# A nanobody against the helix-and-loop face of a YdhG-like protein

The binder covered a mostly helical surface of a YdhG-like domain-containing protein from Gammaproteobacteria. The patch ran from the N-terminus through a short proline-containing loop and along the next helix, mixing charged side chains with exposed backbone.

Target sequence: MQSDIENKFDAYPADARQRLYEIRRLIFEMADELKLGVITEELKWGEASYCSKIGSPIRLDWKEKHPNQVSLFVHCQTQLMETYKELYADRLAFVGKREIQLPLSAPMPLTELRSCIAMALQYHQLKHLPLLGA

Starting nanobody: QVQLVESGGGLVQSGDSLRLSCTASGRGISIKGMGWYRQAPGKRRELVADIRRGGKTYYADSVKGRFTISRDNTKDTVYLQMNSLKPEDTAVYYCNAETSNIGEFYWGKGTQVTVSS

In silico complex, binder last:
Amino acid sequence: MQSDIENKFDAYPADARQRLYEIRRLIFEMADELKLGVITEELKWGEASYCSKIGSPIRLDWKEKHPNQVSLFVHCQTQLMETYKELYADRLAFVGKREIQLPLSAPMPLTELRSCIAMALQYHQLKHLPLLGA
Amino acid sequence: QVQLVESGGGLVQSGDSLRLSCTASGRGISIKGMGWYRQAPGKRRELVADIRRGGKTYYADSVKGRFTISRDNTKDTVYLQMNSLKPEDTAVYYCNAETSNIGEFYWGKGTQVTVSS
């Protein structure tokens, strides 16, 4: 793990930290299952960023003004958010063109989140398929 | 591996104080932070307070000004001073420890706190 990301997350409350690390673990597990090789993990524009060689970046963060949730972000100019909304509008919370909001008070939506992560990590192989191959 | 043992729970009246303590044992691993969560019947576990090795603290809004977390690094012990207790504070309180290994957290068995009106 990059020390810059670890230092940034160290400033967050323990429940937010734990949820961010759970999502991080899920990203690396999906990359292994999909045989995607090395995930580039780095702090980009103040956000923890995760990207495979054939994907689009996933970013994770927590904000003090919304203390009871964490966020997963995707690139706003991809088809990712519109695909997520088509598939999961009644099960996930979305803001704008790049953000999935994940309340700390709810169980982690593993099925939906694994699907969203898989699409982002493989984006350039999937971008020509209807619903990114879903 | 780390074991966490909580103590100090009990039954008290509204307005009373309690002090919880939790000691980490099972040497060989560095503790990066410790904290307290609580879970009321039928609700999810929520963070109450946590304290980092460097002394930085966090409190849930519902307990700010009433609860104080502190840590004795020489004994790997965390304390939660709970003042002005309310029936809404009734829950099982769990100690939590974050280790220096990425994403590794340990939980205590919990101690019951019951606040009657």
């Amino acid at each position: 793990m990059q020390s810059d990301i670890e230092n940034k997350f160290d400033a967050y409350p323990a429940d937010a930290r734990q949820r961010l690390y759970e999502i991080r673990r899920l990203i690396f597990e999906m990359a292994d299952e999909l045989k995607l090789g090395v995930i580039t993990e780095e702090l980009k524009w103040g956000e923890a960023s995760y990207c495979s060689k054939i994907g689009s970046p996933i970013r994770l963060d927590w904000k003090e003004k919304h203390p009871n949730q964490v966020s997963l972000f995707v690139h706003c100019q991809t088809q990712l958010m519109e695909t997520y909304k088509e598939l999961y509008a009644d099960r996930l919370a979305f803001v704008g063109k790049r953000e999935i909001q994940l309340p700390l008070s709810a169980p982690m939506p593993l099925t939906e989140l694994r699907s969203c992560i898989a699409m982002a990590l493989q984006y350039h192989q999937l971008k020509h398929l209807p619903l990114l191959g879903a | 591996q780390v074991q966490l043992v909580e103590s100090g729970g009990g039954l008290v009246q509204s307005g009373d104080s309690l002090r919880l303590s939790c000691t980490a044992s099972g040497r060989g691993i560095s503790i990066k932070g410790m904290g307290w969560y609580r879970q009321a019947p039928g609700k999810r576990r929520e963070l109450v307070a946590d304290i980092r090795r460097g002394g930085k603290t966090y409190y849930a809004d519902s307990v700010k000004g009433r609860f104080t977390i502190s840590r004795d690094n020489t004994k790997d012990t965390v304390y939660l001073q709970m003042n002005s207790l309310k029936p809404e504070d009734t829950a099982v309180y769990y100690c939590n420890a974050e280790t220096s290994n990425i994403g590794e957290f340990y939980w205590g068995k919990g101690t019951q706190v019951t606040v009657s009106s």

All structures and binding outcomes here came from computation, and none was measured. Numbering is sequential along each chain, not by an antibody scheme. Each mutant was made from the baseline, the best nanobody up to that point, and compared with it.

## CDR2 and the target's A11–R17 stretch

In the starting nanobody, D50 of CDR2 lay against target A14 and hydrogen-bonded to its backbone, while F105 of CDR3 rested on target Q18. Changing both, as D50T+F105H, was predicted to diminish binding greatly. No reliable pose emerged, so the loss of the carboxylate could not be separated from that of the phenyl ring.

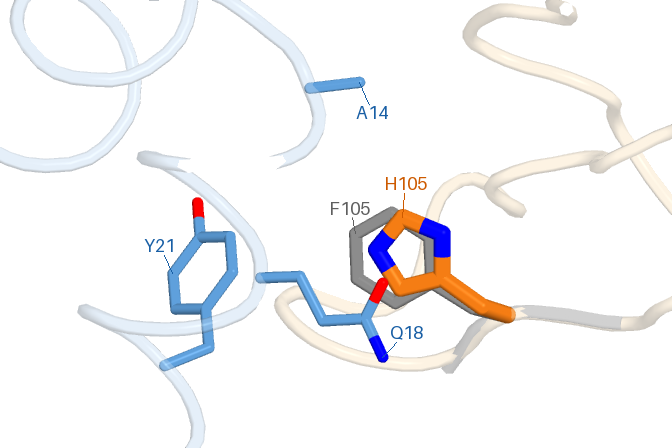
F105H overlaid on the baseline pose near target A14, Q18 and Y21, with the old side chain gray, the new one orange and target residues blue. Throughout, dashed lines are the polar contacts of just the one model drawn; the text follows the consensus of the predictions, so the two can differ.

K32Y+D50E lengthened the acid beside target A14 and replaced the CDR1 lysine that formed salt bridges with target E6 and D10. Predicted binding fell sharply, and the complex was too uncertain to interpret. Tyrosine cannot supply lysine's charge, and glutamate may have overshot the backbone.

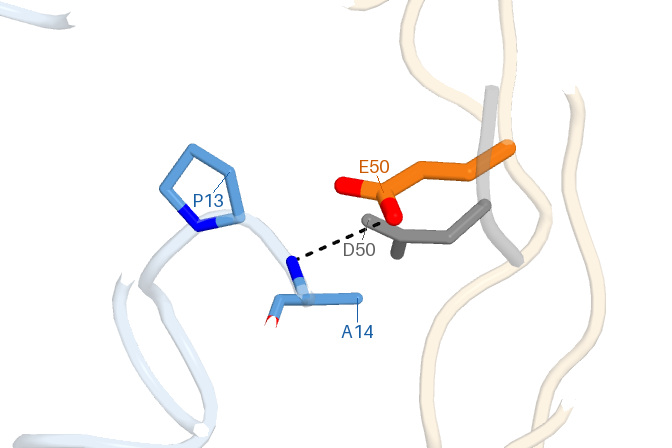
D50E beside target P13 and A14.

Binder R52 lay against target R17, bringing positive charges together, and binder K56 hydrogen-bonded to the backbone of target A11. R52D+K56E made both acidic and was predicted to diminish binding severely, with no dependable pose. Any attraction to R17 may have been outweighed by repulsion from the target's nearby D10.

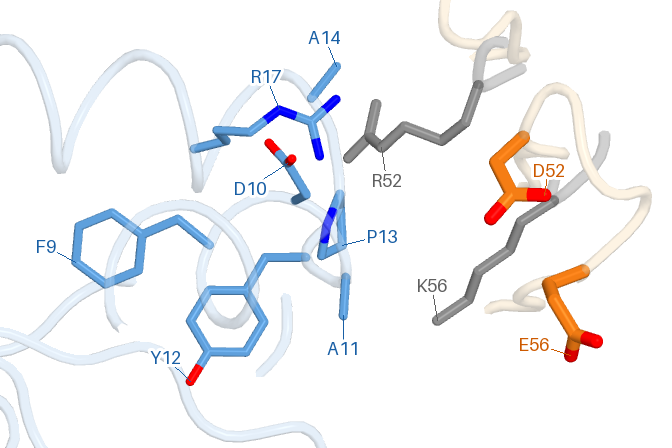
R52D+K56E around target D10, A11 and R17.

R52N+K56E put a neutral amide in place of the arginine beside target R17 and again replaced the lysine at target A11. Computed binding was again far weaker and the pose unresolved. Suspicion fell on the shared K56E, although it was never tried alone.

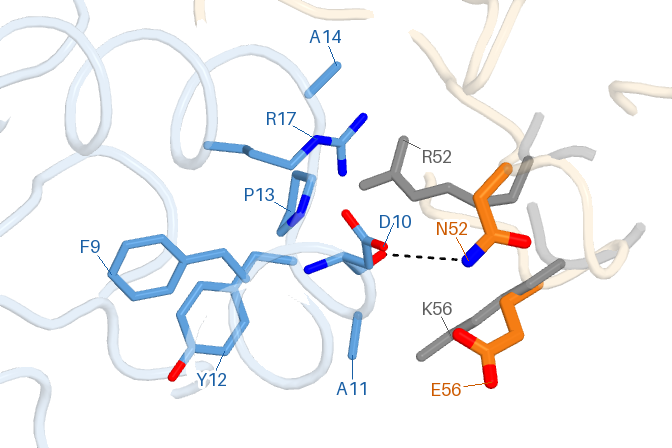
R52N+K56E around target D10, A11 and R17.

D50E+R52H kept binder K56 but altered the side chains touching target A14 and R17. A large drop in binding was predicted, without a trustworthy structure. D50E had now appeared in two such mutants, hinting that the acid's length mattered.

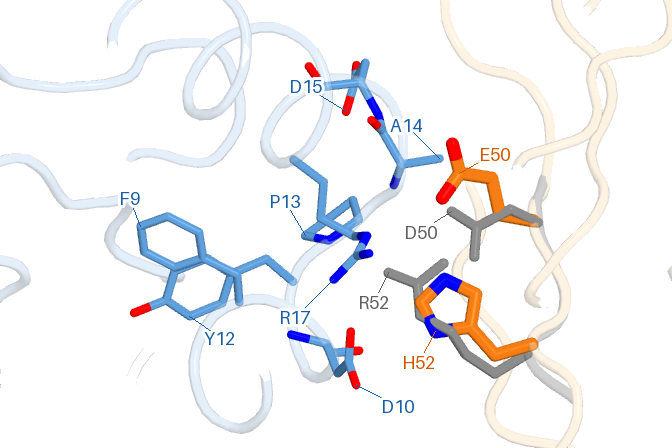
D50E+R52H overlaid on the baseline pose near target P13, A14 and R17.

## CDR3 along the target helix

Binder I102 nestled against target M1 and Y21, close to the contact between binder F105 and target Q18. I102Y+F105L was predicted to diminish binding markedly. No credible pose was available, but enlarging one nonpolar side chain while shrinking the other could have spoiled the loop's fit.

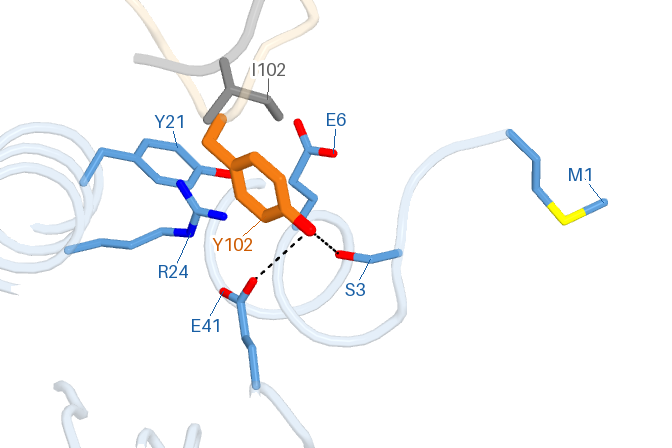
I102Y near target M1, E6 and Y21.

Y58M+F105N removed the rings that covered target P13 and Q18, respectively. Modelled binding weakened greatly, and the nanobody had no clear placement. Flat rings pack well against proline and amide groups, a role that methionine and asparagine may have filled poorly.

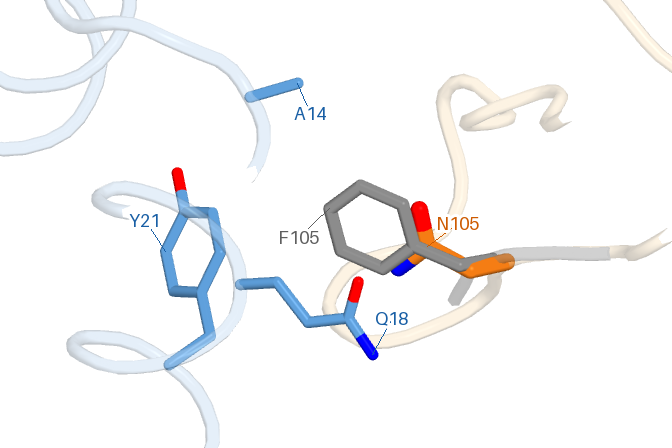
F105N overlaid on the baseline pose near target Q18 and Y21.

## The charged center and its flanks

R52T+R53K changed the arginine beside target R17 and a neighbor that had no steady target contact. The pair was predicted to boost binding and became the baseline. Binder T52 only grazed target D10, A11, Y12 and R17, and K53 still made no lasting contact. Elsewhere, binder D50 gained a salt bridge to target R17 and binder Y58 a hydrogen bond to the target's A11 backbone, while some framework packing was lost. Removing a competing positive charge plausibly let D50 pair with R17, though neither mutation was isolated.

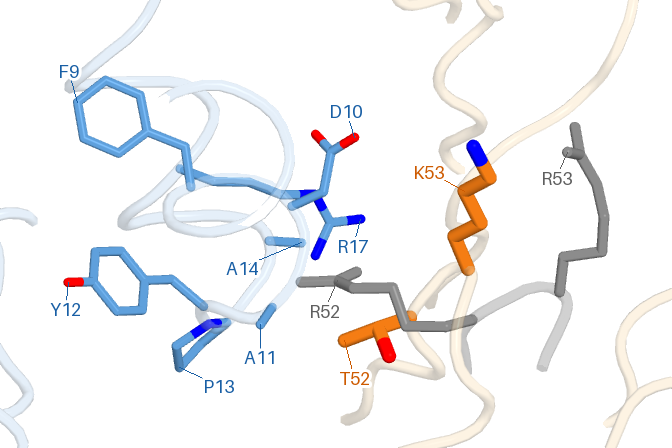
R52T+R53K near target A11, Y12 and R17.

Binder D50 now held target A14 and R17, and binder Y58 spanned target A11, Y12 and P13. With D50W+Y58V, binding was predicted to diminish steeply, and no firm pose remained. Neither new side chain could accept a hydrogen bond or form a salt bridge, which probably contributed.

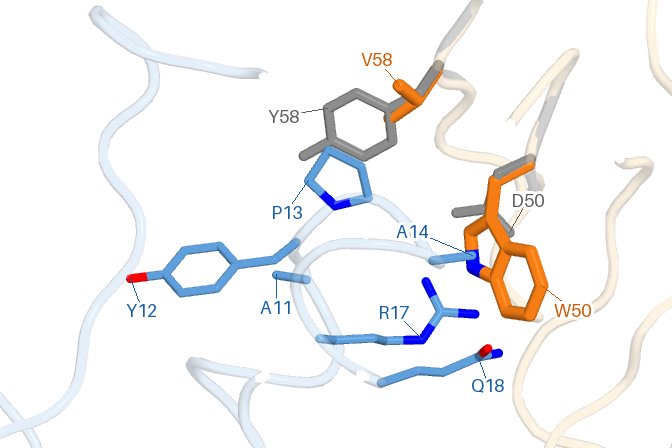
D50W+Y58V overlaid on the baseline pose near target P13, A14 and R17.

G33A+G103S added small side chains where binder G33 brushed target R17 and the backbone of binder G103 hydrogen-bonded to target R25. Predicted binding was essentially unchanged, and the baseline was kept. A33 still only brushed R17, while S103 leaned on R25 and hydrogen-bonded to the backbone of target Y21. Binder K56 took over from Y58 in bonding to target A11, so contacts seemed to be traded with little net gain.

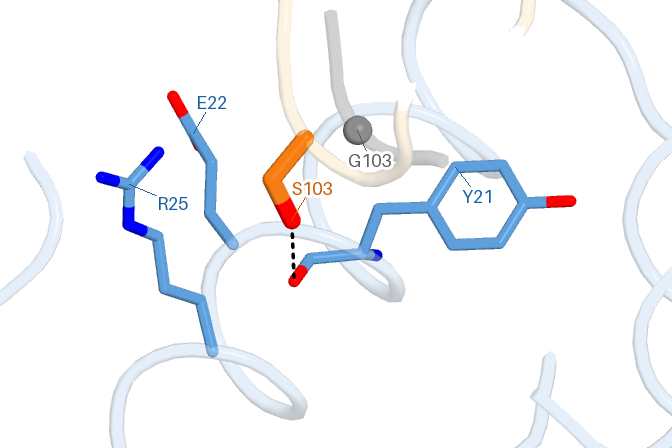
G103S beside target Y21, E22 and R25.

Y58D+G103Y replaced the ring over target Y12 and P13, along with the glycine at target R25. It was predicted to diminish binding heavily and gave no usable pose. Aspartate offered little surface for the proline, and tyrosine may have been too bulky where serine had fitted.

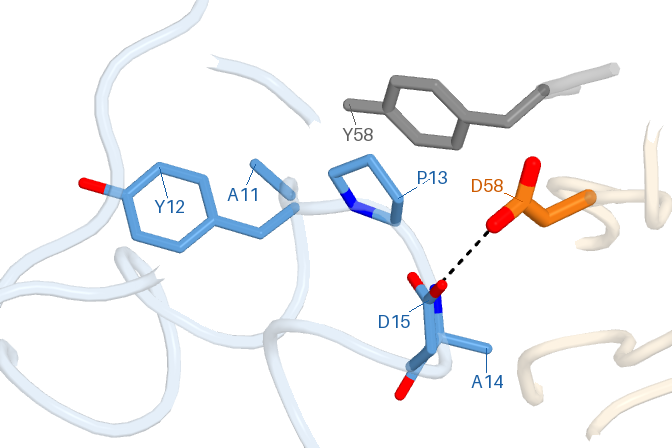
Y58D near target A11, Y12 and P13.

K32Y+D50F substituted aromatics for the lysine paired with target E6 and D10 and the aspartate paired with target R17. Computed binding was far poorer, with no convincing complex. Added ring surface apparently could not make up for the missing charges.

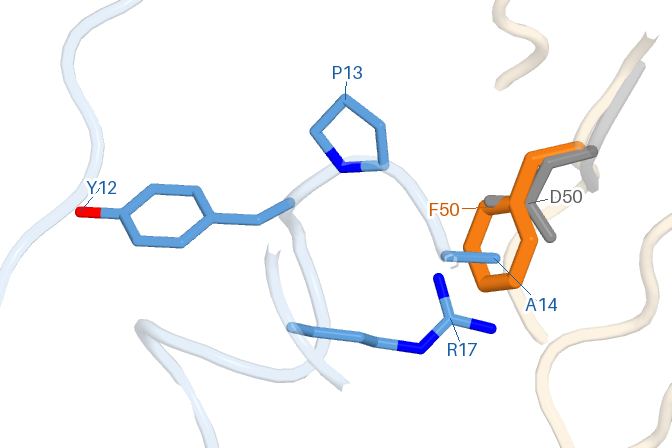
D50F overlaid on the baseline pose near target A14 and R17.

## The proline loop and the R17–Q18 turn

Binder E98 in CDR3 formed a salt bridge with target R17 but also lay near the like charge of target D10, while binder Y58 covered target A11 through P13. Y58H+E98D was predicted to boost binding greatly, and both mutations entered the baseline. H58 kept the tyrosine's packing and backbone hydrogen bond. D98 kept the salt bridge, no longer crowded D10, and both packed against and hydrogen-bonded to target Q18. The shorter acid seemed better placed, but the smaller ring may also have helped.

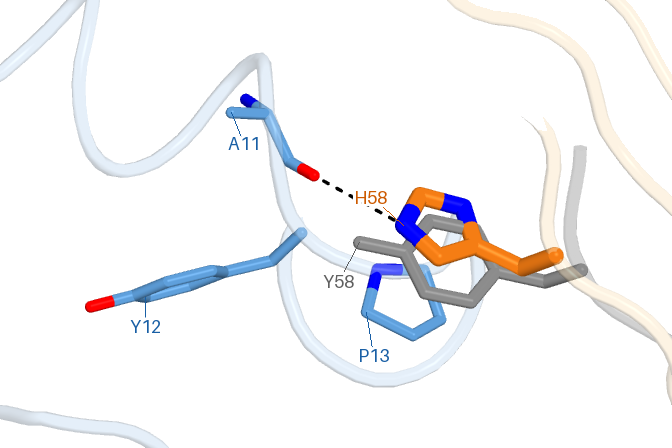
Y58H against target A11, Y12 and P13.

G33T+H58Y put a branched side chain where glycine skimmed target R17 and swapped the histidine over target Y12 and P13 back to tyrosine. Binding was predicted to diminish drastically, and the pose became unreliable. Tyrosine had been compatible with earlier baselines, so crowding by threonine was a reasonable, unproven explanation.

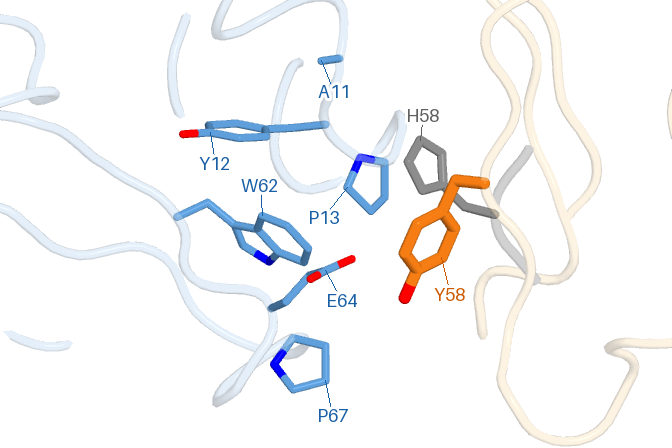
H58Y near target A11, Y12 and P13.

Binder T52 now rested on target A11, and binder I102 on target M1, E6 and Y21. T52R+I102V was predicted to diminish binding and was not kept. R52 hydrogen-bonded to the backbone of target D10 and Y12 but again approached target R17, and binder D50 lost its hold on target A14. V102 reached only Y21. Charge repulsion and reduced packing may both have outweighed the new bonds.

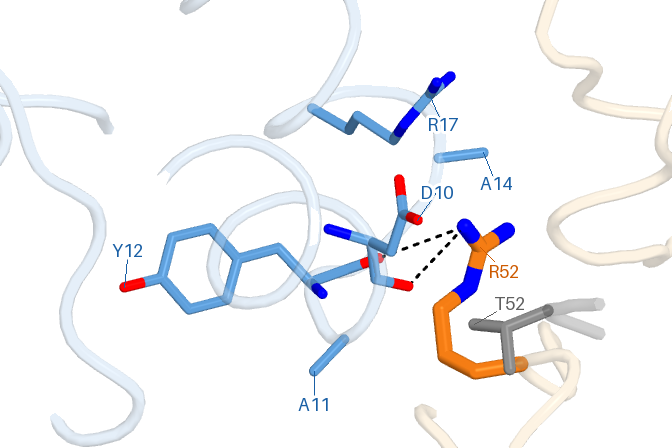
T52R near target D10, Y12 and R17.

G33A+D98E enlarged the glycine grazing target R17 and the aspartate engaging target R17 and Q18. Predicted binding declined, leaving the baseline in place. E98 retained the salt bridge and hydrogen bond but packed on R17 instead of Q18, and binder D50 and T52 lost packing on target P13 and A11, respectively. Because G33A had been tolerated in an earlier pair, the longer acid was the likelier cause.

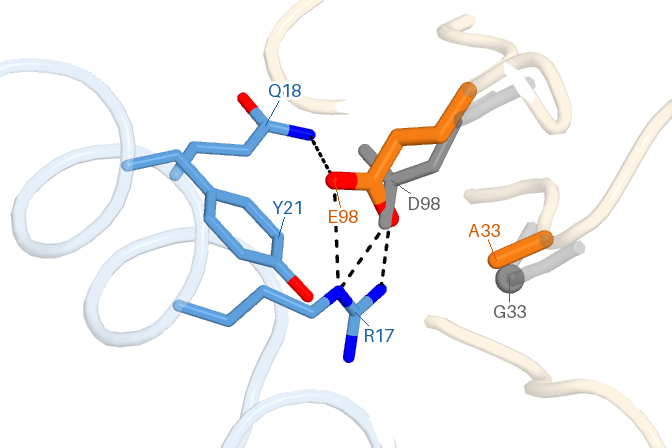
G33A+D98E near target R17, Q18 and Y21.

K32L+F105Y removed the charge facing target E6 and D10 and added a hydroxyl to the ring on target Q18. The pair was predicted to diminish binding substantially, and no reliable pose was found. Lost salt bridges were a plausible cause, although the hydroxyl could not be excluded.

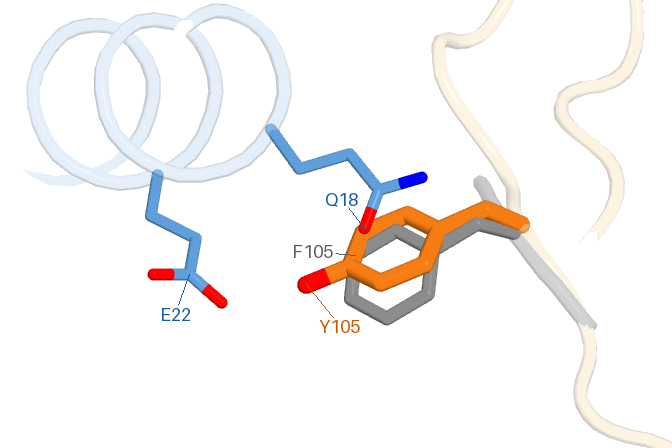
F105Y overlaid on the baseline pose near target Q18 and E22.

## What this surface favored

The best design carried R52T+R53K+Y58H+E98D. It was predicted to bind far better than the starting nanobody, with a confidently modelled interface.

Final nanobody: QVQLVESGGGLVQSGDSLRLSCTASGRGISIKGMGWYRQAPGKRRELVADITKGGKTHYADSVKGRFTISRDNTKDTVYLQMNSLKPEDTAVYYCNADTSNIGEFYWGKGTQVTVSS

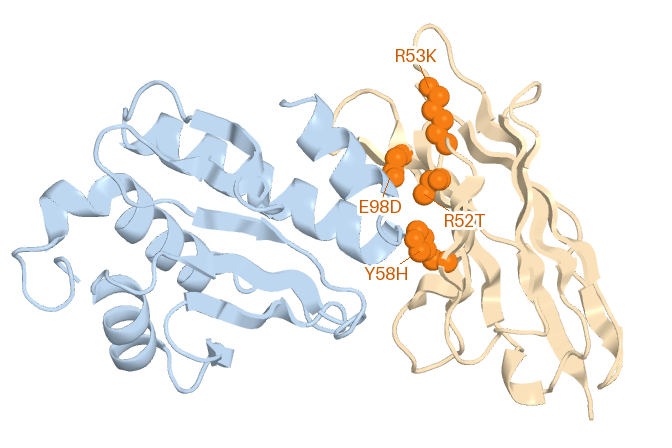
The final complex, with the target pale blue, the nanobody pale orange and side chains that differ from the start as orange spheres.

The predictions favored matched charges of the right length: lysine at binder position 32 for target E6 and D10, and aspartates at 50 and 98 for target R17. Those aspartates also hydrogen-bonded to the target's A14 backbone and Q18, respectively. Beside them, a small neutral threonine suited binder position 52.

Around this center, the models favored a ring at binder position 58 over target Y12 and P13, with histidine in the best design. Binder I102 covered target M1 and Y21, and binder F105 covered target Q18. Framework Y37, L47 and R44, never varied, contacted target D15, A14 and S105.

Because mutations always came in pairs, individual effects remained inferences. The predictions argued against replacing binder K32, D50 or F105, placing arginine beside target R17, lengthening the acid at binder position 98, making position 56 acidic, or going beyond small side chains at 33 and 103.